The target was acetolactate synthase from Massilia.

Target sequence: MNDPHLPLRFSVPKTATLDTLEAVLAIARRGGLHLAALELDSSAAHDTVFLKLRALEPDLLDLFMTRLHNVIEIIDICPLPEKVARMHVA

Starting nanobody, numbered sequentially along the chain: QVQLVESGGGLVQAGGSLRLSCAASGYTSSIHIMGWYRQAPGKERELVAGIFSRIGFTYYADSVKGRFTISRDNAKNTVYLQMNSLKPEDTAVYYCAALISYRSPTLYWGQGTQVTVSS

In silico complex, binder last:
């Protein structure tokens, strides 16, 4: 697939999950992005959200990241995998 | 093409400090995210800290929060990891990583630098 994608994982306090998701999805929608995946894990003290977005061009994903900075309830935005069990051999 | 070169590793006593550097060269304007991973013998390579190139957001593993600081010098295309209050469990090979494309999840890796913390 040649379309740009941005996978993100972030945390949010349980008291703010719905409001935060609403704000994040609104930013994505207004930015012309498409939702490729959304997953919520409530098993820990904070809720963990995995979000994968697709865009027609990479600049739209950069703009989304800039706007995401203004969502004050988000904790620990992480676009990198936390563990790498197997390295791609280069 | 992007190349990453780490430096600053070494042997230090527990409670000490080290500063790692990762210099990026080549097509560096395409770098979106940079980070540090570490790998102890027999373990998976794990994310330590990351920084978004354009917006400056940082991320830290719980085990290093408050002790390590990631920073970036855009003029030198260099990312730093300041490691304070080092513990023996921080002993690992530290790798710099970069994501340069939203079209592929492939990370570019440096060669690694050894950090050894003696008790």
């Amino acid at each position: 697939m040649n379309d740009p994608h941005l996978p993100l994982r972030f945390s949010v306090p349980k008291t703010a999950t719905l409001d935060t998701l609403e704000a994040v999805l609104a930013i994505a929608r207004r930015g012309g992005l498409h939702l490729a995946a959304l997953e919520l894990d409530s098993s820990a003290a904070h809720d963990t959200v995995f979000l994968k977005l697709r865009a027609l061009e990479p600049d739209l994903l950069d703009l989304f990241m800039t706007r995401l900075h203004n969502v004050i309830e988000i904790i620990d935005i992480c676009p990198l995998p936390e563990k790498v069990a197997r390295m791609h051999v280069a | 093409q992007v190349q990453l070169v780490e430096s600053g590793g070494g042997l230090v006593q527990a409670g000490g400090s080290l500063r790692l550097s990762c210099a990026a060269s080549g097509y560096t304007s395409s770098i979106h995210i940079m980070g540090w991973y570490r790998q102890a013998p027999g373990k998976e390579r794990e994310l330590v800290a990351g920084i978004f190139s354009r917006i400056g957001f940082t991320y830290y593993a719980d085990s290093v929060k408050g002790r390590f600081t990631i920073s970036r010098d855009n003029a030198k295309n260099t990312v730093y990891l300041q490691m304070n209050s080092l513990k023996p469990e921080d002993t690992a090979v530290y790798y710099c990583a970069a994501l340069i494309s939203y079209r592929s999840p492939t990370l570019y890796w440096g060669q690694g630098t050894q950090v050894t913390v003696s008790s």

All structures and binding outcomes here were computed, and none was measured.

The first variant combined Y59→S in the binder's CDR2 with S104→T in CDR3. Y59 lay against target D76 and C78 and hydrogen-bonded to E82, while S104 had no consistent partner. The predicted outcome was looser binding than the running best, here the starting design. The variant could not be placed reliably on the target, but the lost tyrosine contacts seemed the likelier cause.

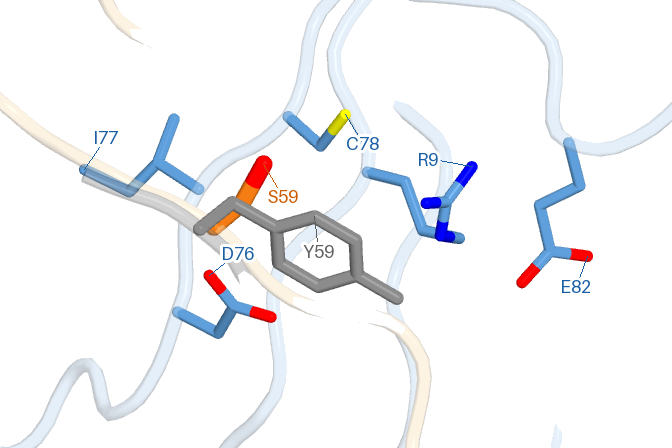
Y59→S near target D76, C78 and E82, with the old side chain gray, the new one orange and target residues blue. Dashes in these pictures mark polar contacts in a single prediction; some don't hold up in repeat predictions, and the text doesn't count them.

Next came Y59→S alone, removing the same ring from target D76, C78 and E82. With this substitution, predicted binding went down, again without a dependable pose. In the starting arrangement, serine was probably too short to replace what the tyrosine supplied.

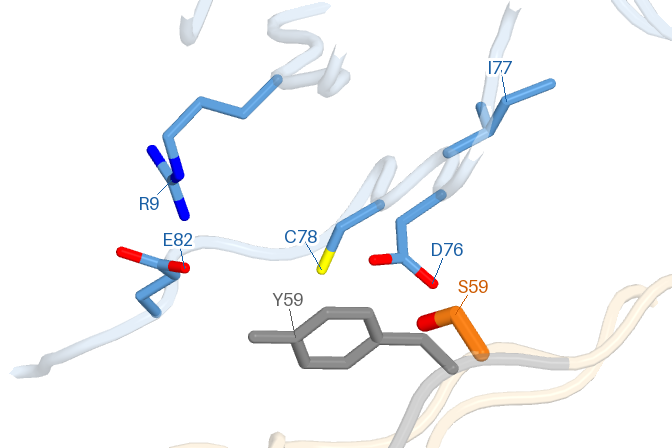
Y59→S with target R9, D76, I77, C78 and E82.

The third variant carried I33→F in CDR1 and S53→T and F57→I in CDR2. I33 had contacted target P79 and L80, S53 nothing steadily, and F57 target M65, H69 and I77. Given these substitutions, the binder was expected to bind better, and it became the running best. The pose shifted, with F33 on target P79, I57 against helix residues T66 and H69, and T53 still unengaged. Binder L47, I55 and L99 gained target C78, D62 and P79, respectively, while Y37 and R45 lost hydrogen bonds to the target backbone at P81 and V84. Moving aromatic bulk from position 57 to 33 may have allowed a better seating, though no substitution could be credited individually.

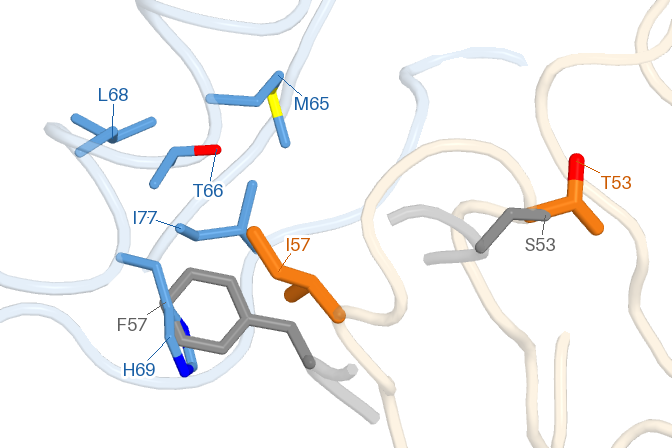
F57→I and S53→T with target M65, T66, H69 and I77.

I57→Y then replaced the isoleucine resting on target T66 and H69. In the predictions it appeared neutral, and I57 stayed. The tyrosine contacted target H69 and I77 and hydrogen-bonded to the backbone of I75 and I77. As the pose adjusted, binder F52 gained target I77, but R54 lost its salt bridge to target D59 and I55 left target D62. Gains along the loop plausibly offset losses along the helix.

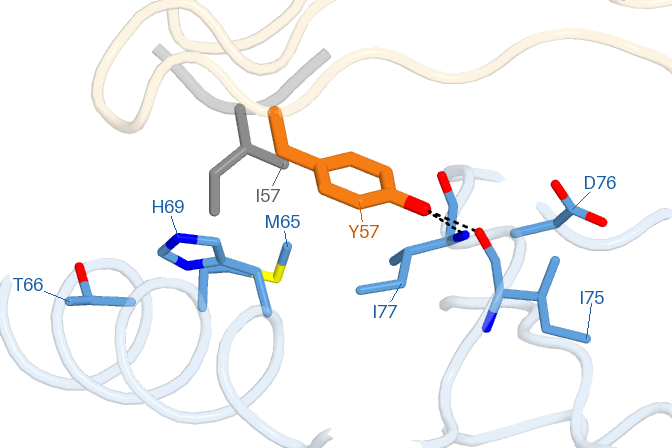
I57→Y with target T66, H69, I75 and I77.

In CDR3, L99→R was paired with T106→G. L99 had leaned on target P79, and T106 had no regular contact. The binder bearing both was predicted to engage the target far less tightly than the running best, and no credible pose emerged. A charge beside the nonpolar proline ring could have been costly, as could a glycine loosening the loop.

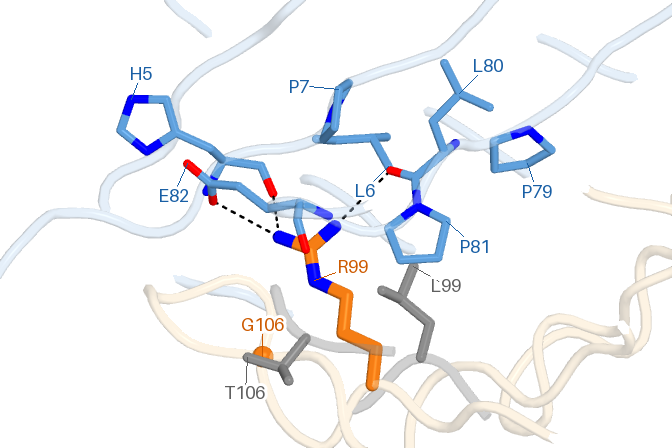
L99→R and T106→G with target P7, P79, P81 and E82.

Another variant brought together F33→N, Y102→D and L107→P. F33 sat on target P79, and L107 grazed P81. Y102, in CDR3, nestled among target P4, L6, P58, L61 and D62, with a hydrogen bond to D62 and a main-chain one to H5. Had these been adopted, the target would have been held more weakly, by prediction. N33 kept target P79 and P107 brushed L80, but D102 had no stable partner, and in the shifted pose binder R103 and P105 lost contacts with the target's N-terminal segment. Aspartate seemed ill suited to a largely nonpolar site beside an acidic residue, although the other substitutions may have contributed.

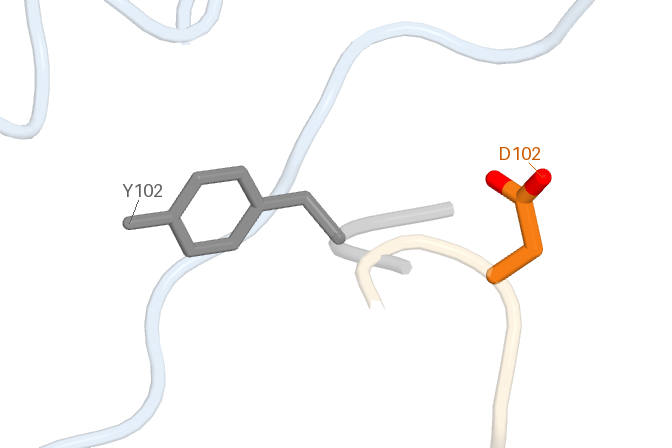
Y102→D, with the old binder laid onto the new pose and no target residue near enough to draw.

T58→H changed a CDR2 residue that made no lasting contact with the target. The computed outcome was tighter binding than the running best, and H58 was carried forward. The histidine only skimmed target H69, so the contacts did not explain the gain.

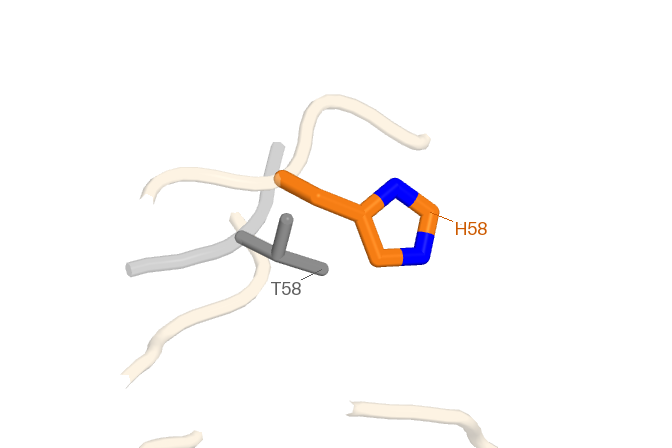
T58→H, with no target residue near enough to draw.

F33→I, I57→V and P105→L followed. F33 had rested on target P79, I57 on H69, and P105, in CDR3, on strand residues H5 and P7. With these made, modelled binding went down. I33 contacted target P79 and L80, V57 retained H69, and L105 kept only P7. The pose moved, and the hydrogen bond from binder Y37 slid from the backbone of target P79 to P81. Losing either the aromatic ring or the proline's constraint on CDR3 might have unsettled the fit.

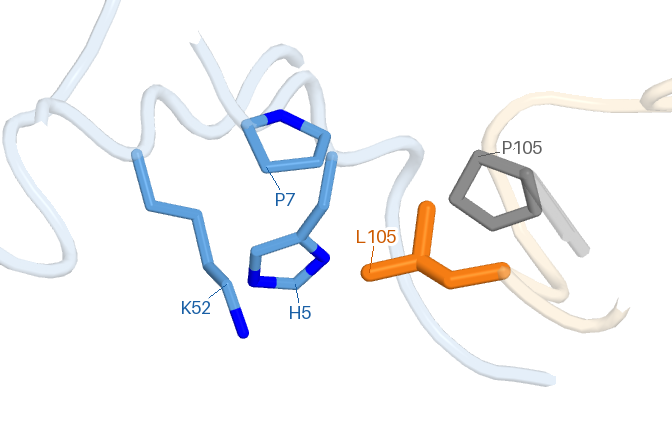
P105→L with target H5, P7 and K52.

The next set was I55→F, L99→I and Y102→N. I55 had lain against target D62 and M65, L99 against P79, and Y102 between the target's N-terminal segment and helix. Given all three, the binder was expected to bind far worse than the running best, and its position on the target was uncertain. Asparagine probably could not fill the tyrosine's site, but crowding at 55 or altered branching at 99 could also have mattered.

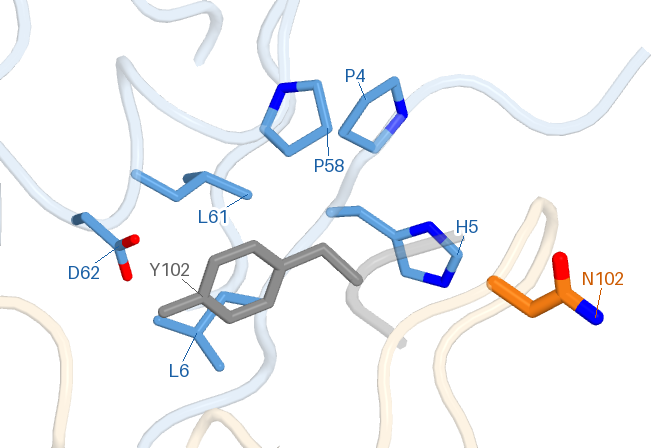
Y102→N laid onto the earlier design's pose, with target P4, L6, P58, L61 and D62.

H32→N in CDR1 was then combined with Y59→S. By now H32 only grazed target D62, and Y59 lay on target D76 and I77. According to the calculation, the pair appeared to boost binding, and this became the running best. N32 remained marginal, while S59 contacted target I77 and hydrogen-bonded to its backbone. The same serine had been unfavorable at the start, but the binder had since moved and Y59 no longer bonded to target E82. In this seating, a small hydroxyl side chain may have allowed a closer approach to the target's main chain.

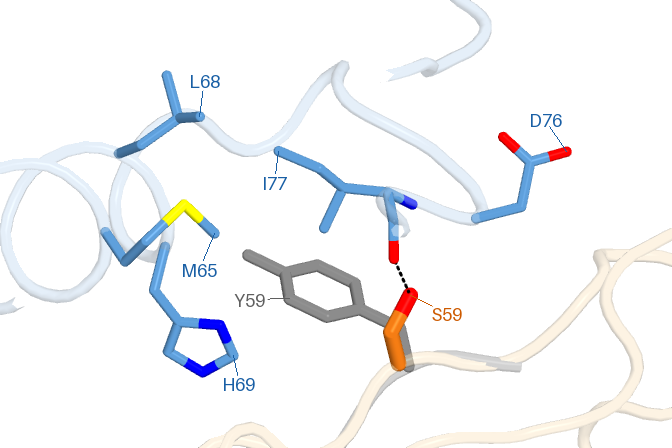
Y59→S with target H69, D76 and I77.

F33→I and Y102→H came next. F33 covered target C78 and P79, and Y102 still occupied its site around target L6, L61 and D62. The binder bearing them was modelled as engaging the target far less tightly than the running best. I33 met target P79 and L80, H102 found no steady partner, and binder Y37 again moved its hydrogen bond to target P81. Histidine, though aromatic, was perhaps too small and polar to stand in for tyrosine, but its effect was not separated from that of F33→I.

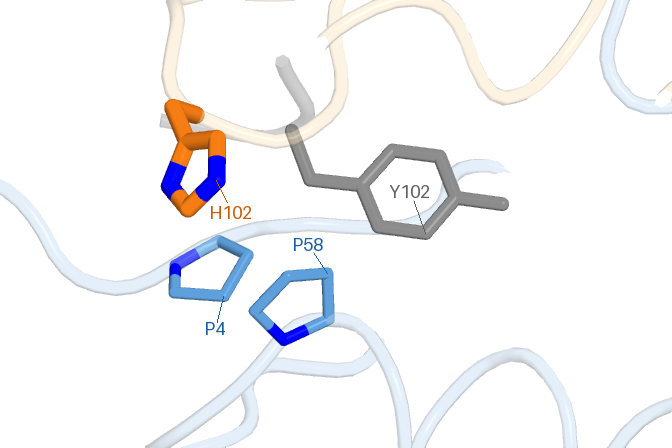
Y102→H with target P4 and P58, the old binder laid onto the new pose.

N32→H was tried with S104→T. N32 had only fleeting contact with target D62, and S104 had no settled partner. Had the pair been adopted, the target would have been held about equally tightly in the prediction, so the running best stood. H32 just reached target D62 and T104 just reached N2, suggesting that both positions were peripheral.

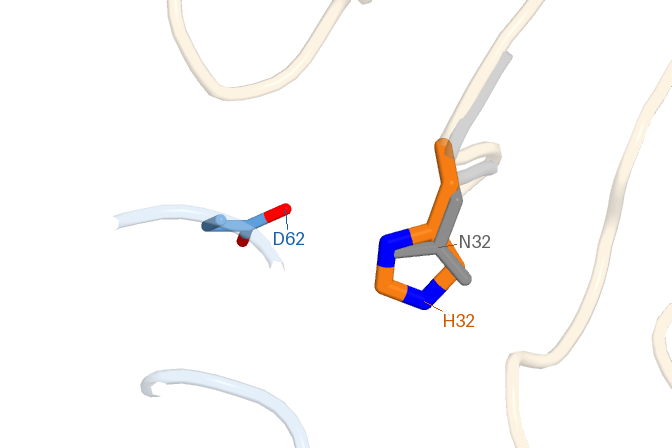
N32→H with target D62.

R54→L replaced a CDR2 arginine that formed salt bridges with target D59 and D62. The predicted outcome was looser binding than the running best. Leucine kept only a glancing contact with target D62. Since this substitution came alone, it argued fairly directly that the acidic face of the helix favored a positive partner.

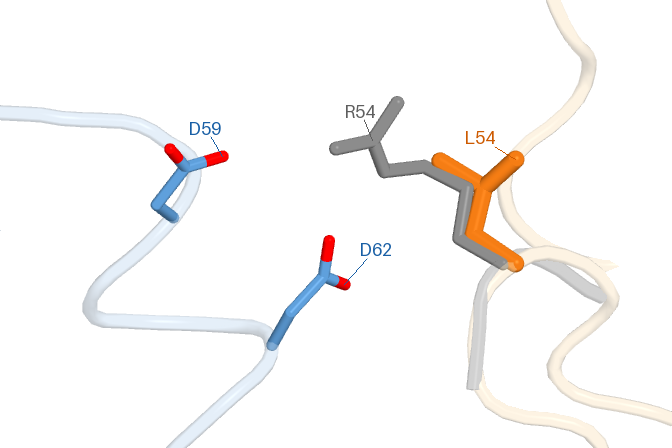
R54→L with target D59 and D62.

I55→N and R103→V altered CDR2 and CDR3 together. I55 had contacted target D62 and M65, while R103 lay along target M1, P4 and P58 and hydrogen-bonded to the backbone of N2. With both made, computed binding fell far below that of the running best. N55 hydrogen-bonded to target T66, and V103 merely brushed N2 through H5. The new polar bond apparently could not make up for the lost nonpolar contact with the helix, the lost reach of arginine, or both.

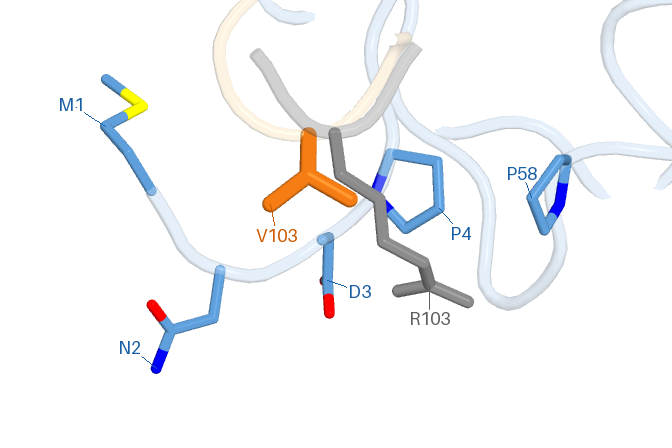
R103→V with target M1, N2, D3, P4 and P58.

S104→T was also made alone, at a serine still without a steady target contact. Given this substitution, the binder was expected to bind much as before, and S104 stayed. Threonine only grazed target N2. This implied that N32→H had been close to neutral too, and so pointed to Y59→S as the likelier source of the gain it had shared with H32→N.

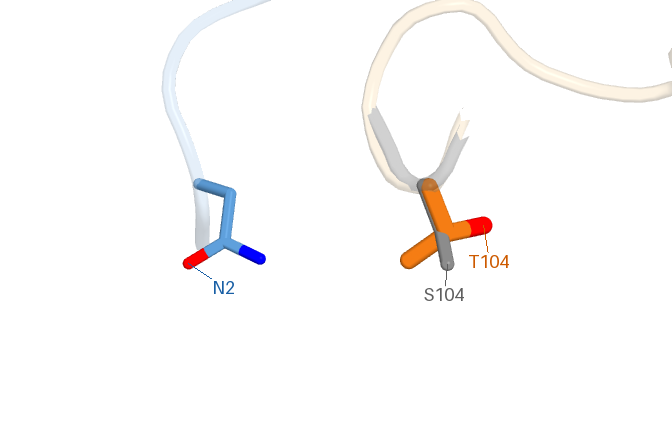
S104→T with target N2.

Y102→I was combined with L107→R. Y102 had bridged the target's N-terminal segment and helix, and L107 lay across target P79 and P81. In the predictions, the pair appeared to compromise binding severely, leaving no trustworthy pose. Isoleucine lacked the tyrosine's ring and hydroxyl, and arginine brought charge to a proline surface; either could have been responsible.

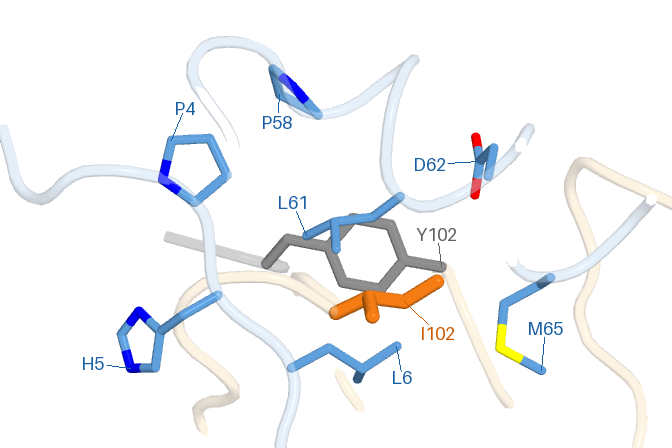
Y102→I laid onto the earlier design's pose, with target P4, L6, P58, L61 and D62.

The best design overall carried H32→N, I33→F, S53→T, F57→I, T58→H and Y59→S. It had a confidently modelled interface and was predicted to bind far better than the start.

Final sequence: QVQLVESGGGLVQAGGSLRLSCAASGYTSSINFMGWYRQAPGKERELVAGIFTRIGIHSYADSVKGRFTISRDNAKNTVYLQMNSLKPEDTAVYYCAALISYRSPTLYWGQGTQVTVSS

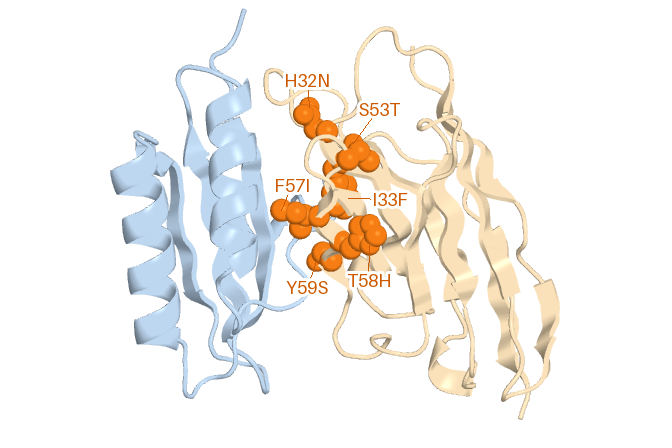
The final complex, with the target pale blue, the binder pale orange and side chains that differ from the start as orange spheres.

Against this target, the predictions favored a binder with tyrosine at 102, tucked between the N-terminal segment and the helix, and a long arginine beside it at 103. Every variant that replaced either fared worse, though always alongside other substitutions. Along the helix, they favored a positive charge at binder position 54 for target D59 and D62, and nonpolar side chains at 52 and 55 for target M65. Position 57 accepted isoleucine or tyrosine against target H69, and histidine was preferred to threonine at 58 for unclear reasons.

Over the target loop from D76 to P81, the favored binder offered an aromatic ring at 33, leucines at 99 and 107, and framework support from Y37, L47 and W109. Serine suited position 59 only in the later, reseated design, while 32 and 104 seemed indifferent to the exchanges tried. The predictions weighed against removing the charge at 54, and against combinations that shortened 102 or 103, replaced I55 or F33, or put arginine against the target's P79 and P81.